# Side-chain replacements in a minibinder for ADP-ribose pyrophosphatase

The target is an ADP-ribose pyrophosphatase from Actinomycetota, an enzyme that hydrolyses ADP-ribose.

Target sequence: MKEKKFTVVESNLIYDGAIIRLHVDKIRNTEGRILEREVVEHLDAVGIVALDAHNNIVLVRQYRHPLKRDLLEIPAGLLAEGEHPADCAIRELKEETGYKAGTIEKLAAFYTSAGFTDERFYLFFSDDLEEGEPELEPDEEDIELVLIPLERALEMVSSGEIEDAKTLTAILMAAQKVGRIGL

Its site includes nonpolar residues such as Ile19, Leu43 and Leu78, a helix bearing Glu92, Glu95 and Glu96, and an acidic loop from Glu135 to Asp142.

Starting binder, 91 residues: QFTFDRAFKNLPPEMQLSVVEYLYEAFKMRAERSKGDPEKNKKYKQMAADLAEAYEKYKGDSKKLAEAMAEIDKKFPGNDLQRVMNKMMGR

Predicted complex (target, then binder):
Amino acid sequence: MKEKKFTVVESNLIYDGAIIRLHVDKIRNTEGRILEREVVEHLDAVGIVALDAHNNIVLVRQYRHPLKRDLLEIPAGLLAEGEHPADCAIRELKEETGYKAGTIEKLAAFYTSAGFTDERFYLFFSDDLEEGEPELEPDEEDIELVLIPLERALEMVSSGEIEDAKTLTAILMAAQKVGRIGL
Amino acid sequence: QFTFDRAFKNLPPEMQLSVVEYLYEAFKMRAERSKGDPEKNKKYKQMAADLAEAYEKYKGDSKKLAEAMAEIDKKFPGNDLQRVMNKMMGR
Repeated sequence: MKEKKFTVVESNLIYDGAIIRLHVDKIRNTEGRILEREVVEHLDAVGIVALDAHNNIVLVRQYRHPLKRDLLEIPAGLLAEGEHPADCAIRELKEETGYKAGTIEKLAAFYTSAGFTDERFYLFFSDDLEEGEPELEPDEEDIELVLIPLERALEMVSSGEIEDAKTLTAILMAAQKVGRIGL
Repeated sequence: QFTFDRAFKNLPPEMQLSVVEYLYEAFKMRAERSKGDPEKNKKYKQMAADLAEAYEKYKGDSKKLAEAMAEIDKKFPGNDLQRVMNKMMGR
């Protein structure tokens, strides 16, 4: 059985930004046809689903400009050059919520929207938290800490009240990990 | 690769100013929060000062400004210019 092989014959850079690169590629398929593909190279992202001592999921509510509204999400951020994903998860949790994770565990790594971007998301878990003060950047004053009991969070996944893909994934995987749902 | 100097120099001049002002404010806030940690406090104070100096010296030359700002990230551990700019742009 022969493998399919697509080749890039031309790559046209459209925008070279801080966190994305947009380009249009001409590719050759296995039949020799030239096709165009819109591609967004994107920094990888990291997030963490954390449970406090009262079995609450630690979420944040923050403005998302592509949607022009607030969204309820797990704490997350972009991976810096040379930064290990686990360190990023701990850092983002502390910065956005003030919680310090004592121990963490990797739950998953996945592509967020492979039809047009190569963004990869790394998901971590912690149930070993110590309270502290958040370390918000100048434009992060709108970030609101939201603690939701795990059972309520599962209901919000089912009802569609939680609309963020990484957060849906995180809540379900955390619930499985702690034995609230079975596989 | 997404490096600070490459990302910054391609921004329009008005965006470059916005990023510099944001970074400066962020480092001043980090210095204030770190008064109980002399090494971090000194680091962030110096990063803010170096950023202001770089901007005043090179604010008409995007390439030289970007290079000067990238040298700040090399001088101090943590890659903090890149991390803070990424946070600004990824919100």

All structures and binding outcomes here are computed, and none has been measured. Each variant is compared with the baseline, the best design so far. Replaced residues belong to the binder, and the residues they touch belong to the target.

## Arginine 6 to lysine

Arg6, in the first helix, forms a salt bridge with Asp16 near the like-charged Arg21. Can lysine do the same job?

The modelled interaction is about unchanged. Lysine keeps both the bridge and the positive neighbour, so either basic group seems adequate.

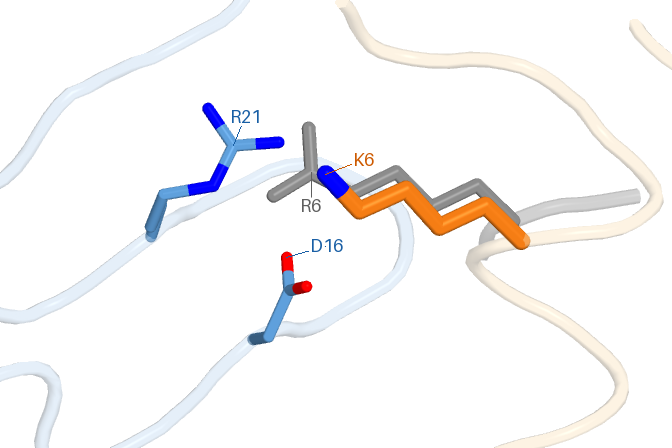
Arginine 6 to lysine beside Asp16 and Arg21, with the old side chain gray, the new one orange and target residues blue. Here and below, any dashes link polar atoms that lie close in one sampled model; a bond that most other predictions lack is treated as absent in the text.

## Phenylalanine 2 to isoleucine

The loop residue Phe2 rests against Ala18 through Arg21 and Glu41 through Leu43. What happens with isoleucine?

The replacement is predicted to destabilize the complex. Isoleucine reaches only Ile19, Ile20 and Leu43, probably because it is too small to span both stretches fully.

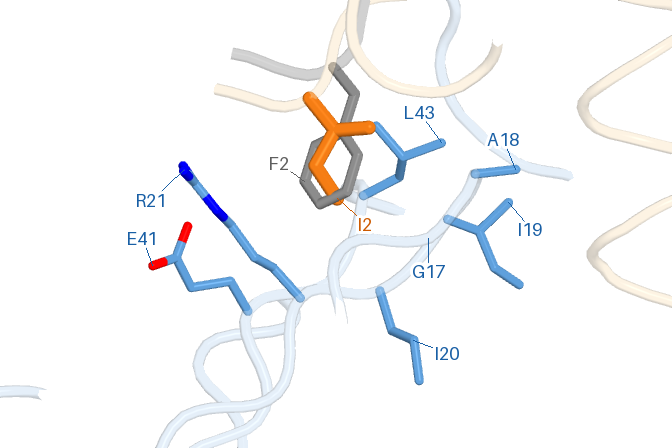
Phenylalanine 2 to isoleucine near Gly17 through Arg21, Glu41 and Leu43.

## Arginine 91 to phenylalanine

The binder's terminal Arg91 forms salt bridges with Asp139 and Asp142, hydrogen-bonds to the Asp139 backbone and touches Glu140 and Ile143. How does phenylalanine compare?

The modelled interaction gets weaker. The ring lies against Ala45, Gly77 and Leu78 instead, which apparently cannot repay the loss of charge pairing.

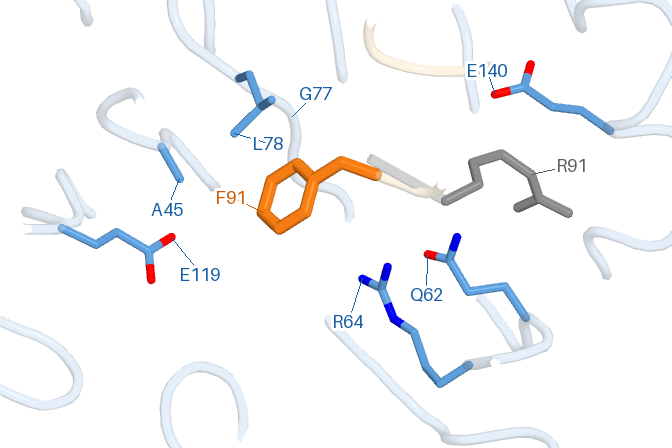
Arginine 91 to phenylalanine among Ala45, Arg64, Gly77, Leu78 and Glu140.

## Glutamine 82 to tyrosine

Gln82, in the fifth helix, only grazes Glu81. Does a tyrosine ring make a difference?

Predicted stability stays about level. Tyrosine also just brushes Glu81, so its bulk seems to find little use.

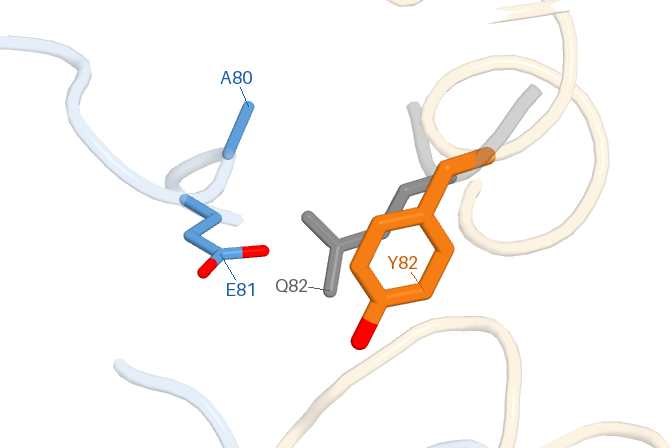
Glutamine 82 to tyrosine beside Ala80 and Glu81.

## Leucine 11 to phenylalanine

Leu11, in a loop, makes glancing contact with Tyr15. What does phenylalanine do here?

It is predicted to stabilize the complex, and Phe11 joins the baseline. The ring only skims Tyr15 and Ala18, too little to explain the result. Indirect shifts may contribute: binder Ala7 meets Gly17 and binder Arg91 gains a backbone hydrogen bond with His65, although binder Asn10 loses its bond to Asp16.

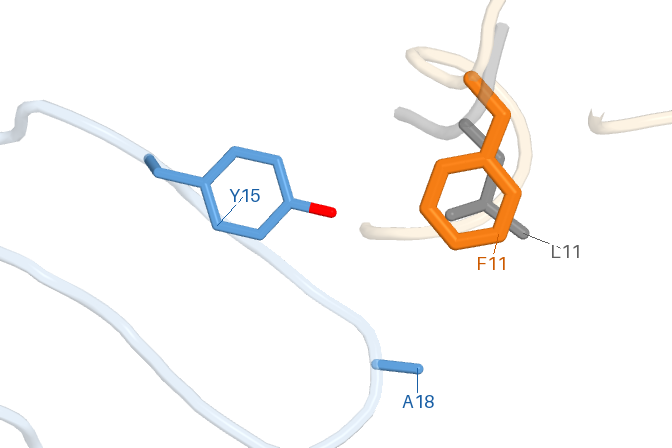
Leucine 11 to phenylalanine near Tyr15 and Ala18.

## Arginine 83 to histidine

Arg83, in the fifth helix, lies against Ala80 and the target's like-charged Arg91, and forms a salt bridge with Glu95. Would histidine suit this mixed setting?

The complex is predicted to be less stable. Histidine hydrogen-bonds to target Arg91 and Glu95 but gives up the bridge and Ala80, while binder Arg33 and Asn86 lose packing on Leu136 and Ile19, respectively. The short, rigid ring may fit awkwardly.

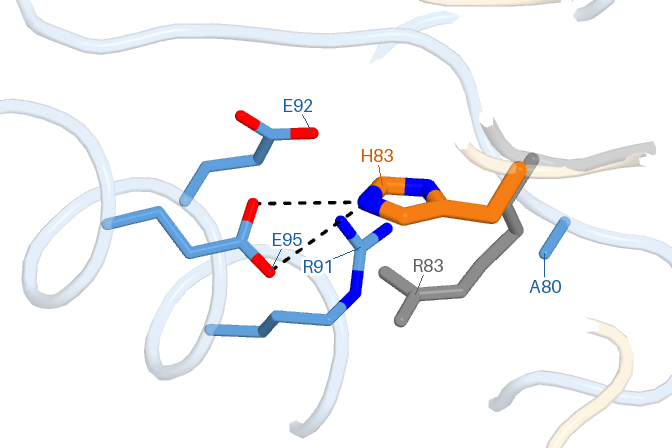
Arginine 83 to histidine near the target's Ala80, Arg91, Glu92 and Glu95.

## Asparagine 86 to glutamine

Asn86, on the same helix, sits against Ile19 and Leu43. What comes of lengthening it to glutamine?

Little changes in the modelled interaction. Glutamine keeps both contacts and hydrogen-bonds to the Ala18 backbone, but it still places a polar amide among nonpolar neighbours, which may limit any benefit.

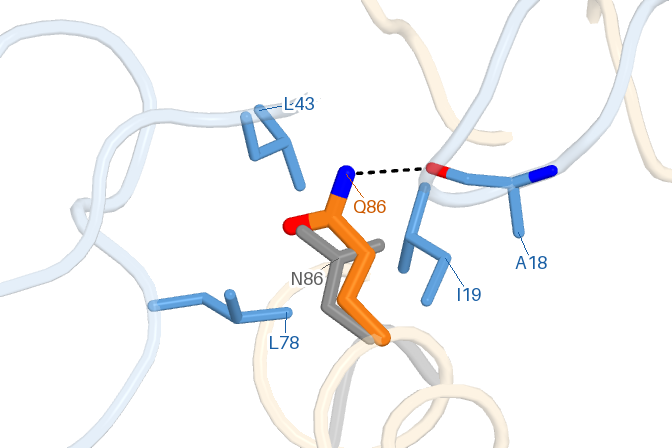
Asparagine 86 to glutamine among Ala18, Ile19, Leu43 and Leu78.

## Arginine 91 to lysine

Binder Arg91 pairs with Asp139 and Asp142, touches Glu140 and bonds to the backbones of His65 and Asp139. How does lysine fare?

Predicted stability is much the same. Lysine loses those bonds but lies along Asp139 and forms a salt bridge with Glu140. Given the phenylalanine result, positive charge seems to matter more than the exact partner.

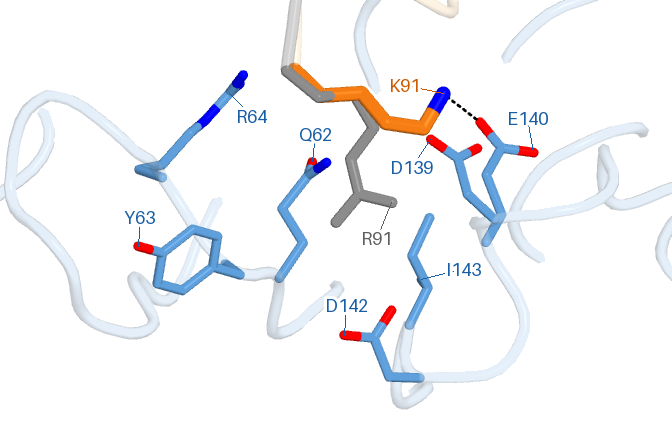
Arginine 91 to lysine near Arg64, Asp139, Glu140 and Asp142.

## Arginine 30 to tyrosine

From the second helix, Arg30 forms a salt bridge with Glu137. Can tyrosine take its place?

This variant is predicted to destabilize the complex. Tyrosine touches and hydrogen-bonds to Glu137, probably a poor exchange for a charge pair. Binder Val84 also loses Glu137, and binder Arg91 loses its His65 bond.

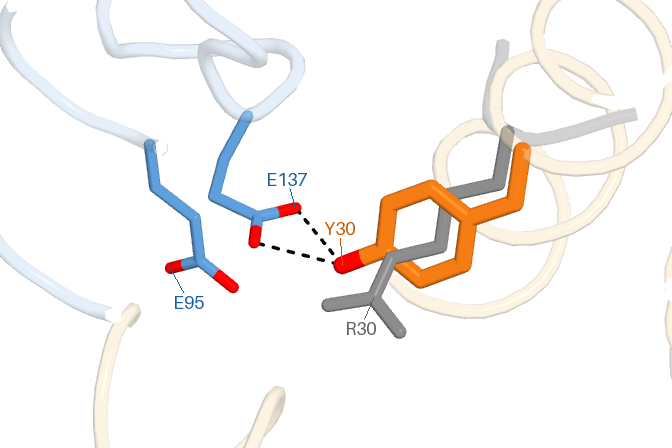
Arginine 30 to tyrosine near Glu95 and Glu137.

## Glycine 90 to tryptophan

Gly90, in the terminal loop, makes only a backbone hydrogen bond to Arg64. What follows when tryptophan replaces it?

The modelled interaction gets stronger, and Trp90 is carried forward. The backbone bond survives, while the ring settles among Ile19, His42, Ala45, Arg64, Ala76, Gly77 and Leu78 and hydrogen-bonds to His42. It probably fills a pocket that glycine leaves empty.

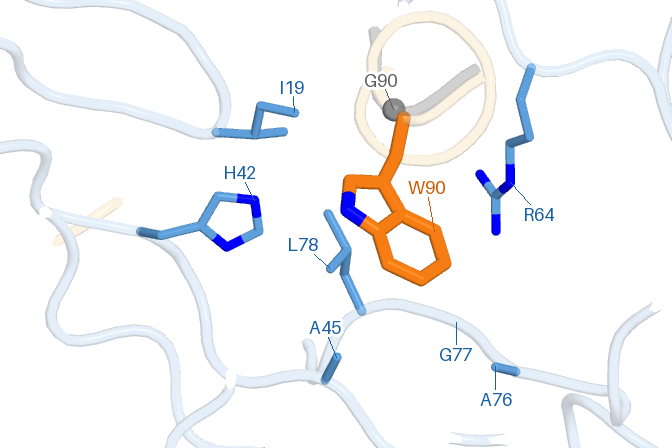
Glycine 90 to tryptophan among Ile19, His42, Ala45, Arg64 and Ala76 through Leu78.

## Methionine 89 to leucine

Met89, late in the fifth helix, leans on Ile19. Does leucine's branched shape matter?

The prediction hardly moves. Leucine also meets Ile19, and despite small shifts elsewhere, either nonpolar side chain appears to serve.

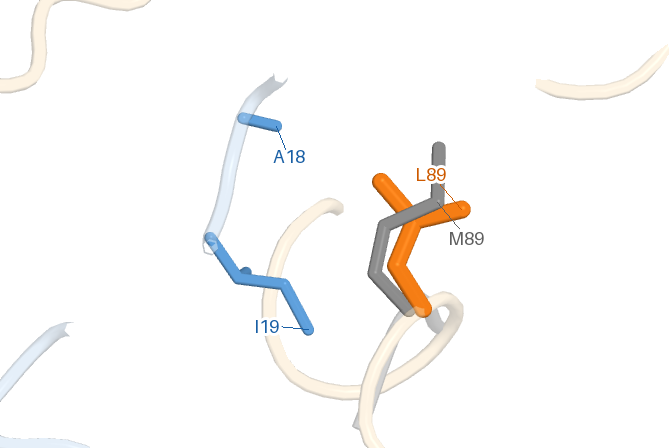
Methionine 89 to leucine beside Ala18 and Ile19.

## Arginine 83 to lysine

In this baseline, binder Arg83 touches Ala80 and target Arg91 and forms a salt bridge with target Glu83. What does lysine change?

The modelled interaction holds roughly steady. Lysine keeps the packing and the like-charge contact but drops the bridge, suggesting that this pairing contributes little.

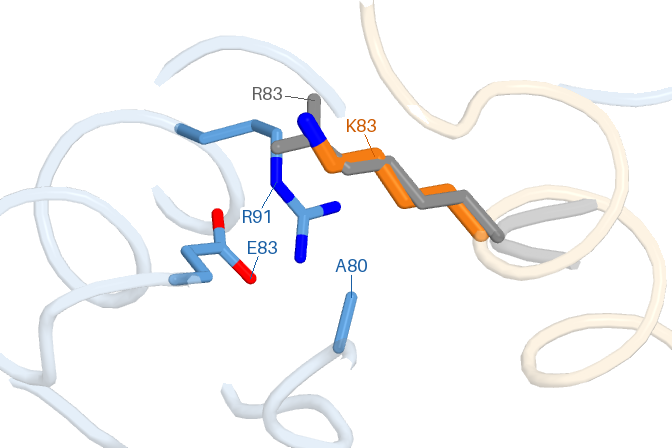
Arginine 83 to lysine near the target's Ala80, Glu83 and Arg91.

## Phenylalanine 11 to asparagine

Phe11 lightly touches Tyr15 and Ala18. How does a small, polar asparagine perform?

It is predicted to destabilize the complex. Asparagine has no lasting target contact, and binder Gln1, Phe2 and Met29 lose contacts with Arg21, Ala18 and Glu137, respectively. Together with the leucine comparison, this suggests that a large nonpolar group helps position the binder.

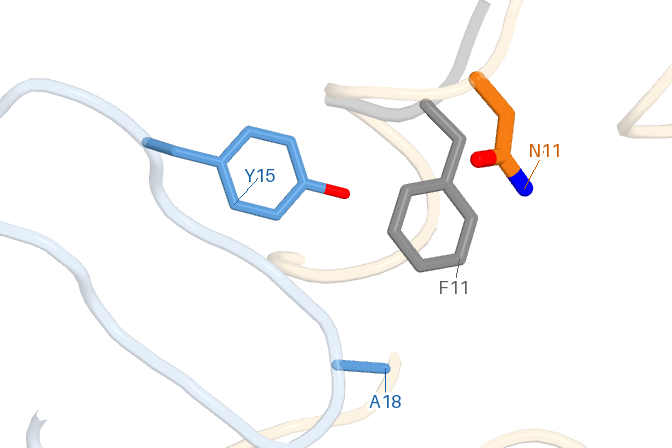
Phenylalanine 11 to asparagine near Tyr15 and Ala18.

## Glutamate 25 to glutamine

Glu25, in the second helix, rests on Pro138 in the acidic loop. What does neutral glutamine do?

Predicted stability is essentially unaltered. Glutamine rests on Pro138 too, so the contact probably depends little on charge.

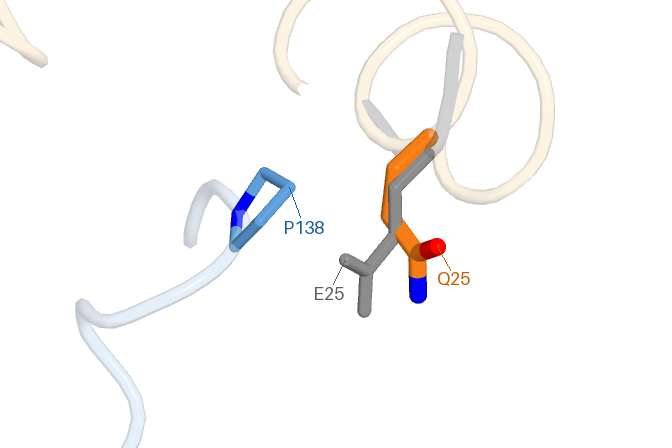
Glutamate 25 to glutamine beside Pro138.

## Asparagine 86 to isoleucine

Asn86 now touches Ile19 and Leu78. How does isoleucine behave between them?

The replacement is predicted to stabilize the complex, and Ile86 enters the baseline. It keeps both contacts and adds Leu43 and Ala80. A hydrocarbon side chain likely matches this nonpolar patch better than either amide.

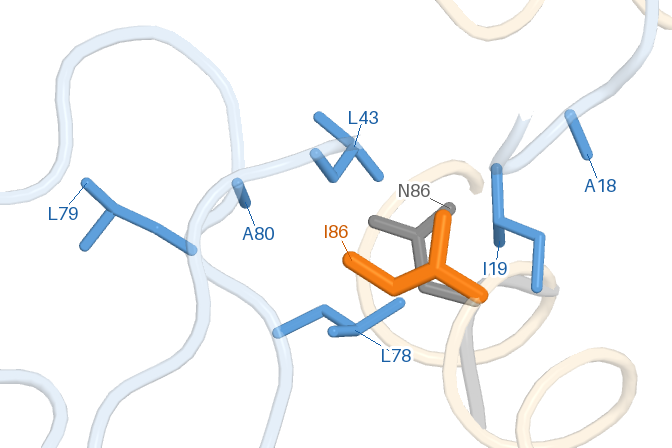
Asparagine 86 to isoleucine among Ile19, Leu43, Leu78 and Ala80.

## Phenylalanine 2 to isoleucine, revisited

Phe2 still covers Ala18 through Arg21 and Glu41 through Leu43. What does isoleucine do in the present baseline?

Again the modelled interaction weakens. Isoleucine retains more contacts this time but still misses Glu41 and His42, supporting the idea that the ring's reach matters.

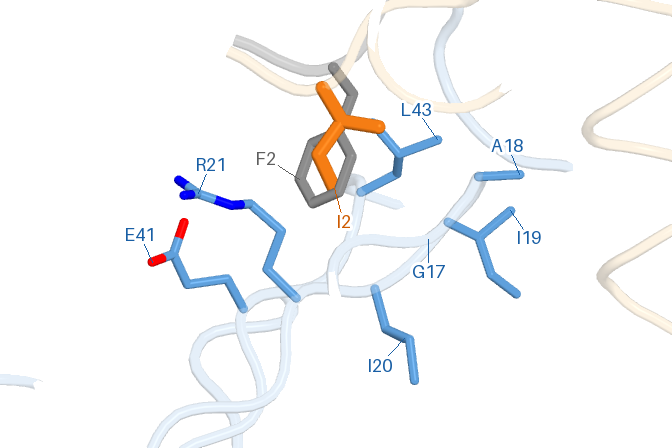
Phenylalanine 2 to isoleucine near Gly17 through Arg21, Glu41 and Leu43.

## Arginine 83 to glutamine

Binder Arg83 now lies against Ala80 and target Arg91 without a salt bridge. What is the effect of uncharged glutamine?

The complex is predicted to be about as stable. Glutamine touches only target Arg91, shedding both the Ala80 contact and the like-charge pairing. Charge seems optional here, so histidine's problem may be its shape, though it was tried on an earlier baseline.

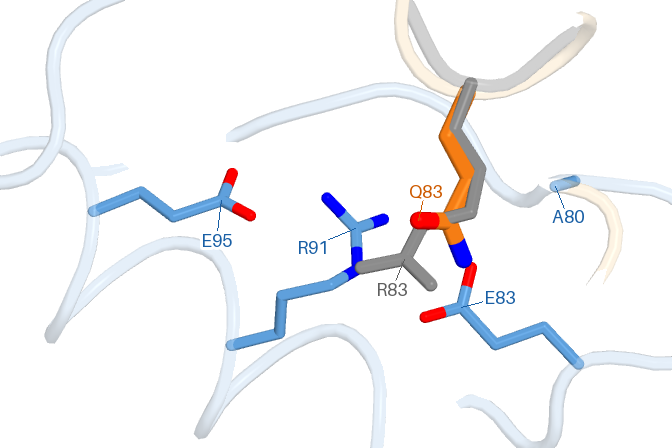
Arginine 83 to glutamine near the target's Ala80, Glu83, Arg91 and Glu95.

## Asparagine 10 to histidine

Asn10, in the first helix, now makes only faint contact with Asp16. Does histidine alter anything?

The modelled interaction remains similar. Histidine finds no steady partner, suggesting that this position is peripheral.

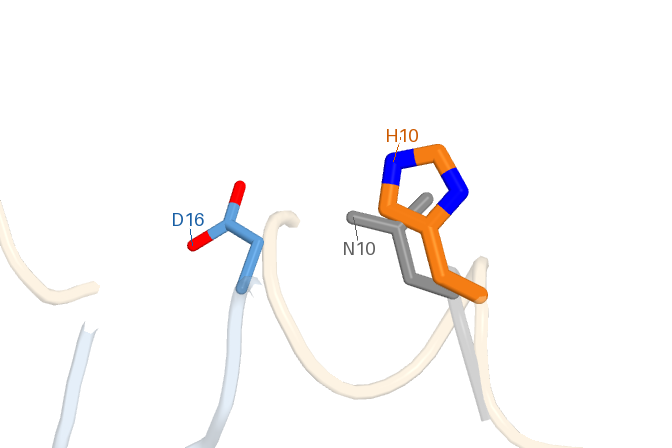
Asparagine 10 to histidine near Asp16.

## The resulting design

The best design combines leucine 11 to phenylalanine, glycine 90 to tryptophan and asparagine 86 to isoleucine. Its modelled interaction is far stronger than the starting binder's, and its interface is predicted with confidence.

Final binder: QFTFDRAFKNFPPEMQLSVVEYLYEAFKMRAERSKGDPEKNKKYKQMAADLAEAYEKYKGDSKKLAEAMAEIDKKFPGNDLQRVMIKMMWR

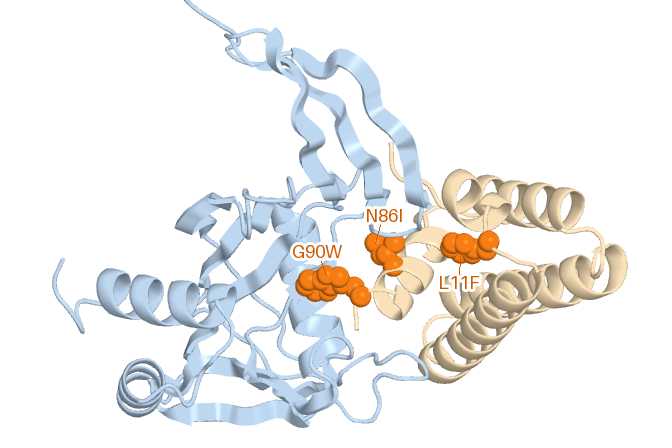
The final complex, with the target pale blue, the binder pale orange and side chains that differ from the start as orange spheres.

## What this target wants

The predictions favor nonpolar packing around target Ile19, with phenylalanine at binder position 2, isoleucine at 86 and tryptophan at 90. They also prefer phenylalanine at 11, although it makes little direct contact.

Facing the acidic loop, they favor positive charge: arginine at binder position 30 and arginine or lysine at 91. Binder Lys87 pairs with Glu92, Glu95, Glu96 and Glu140, and binder Tyr22 hydrogen-bonds to Asp139, but neither is tested by replacement.

Binder positions 6, 10, 25, 82 and 89 tolerate the alternatives tried, and 83 accepts lysine or glutamine. The predictions argue against isoleucine at 2, asparagine at 11, histidine at 83, and exchanging the charge at 30 or 91 for an aromatic ring.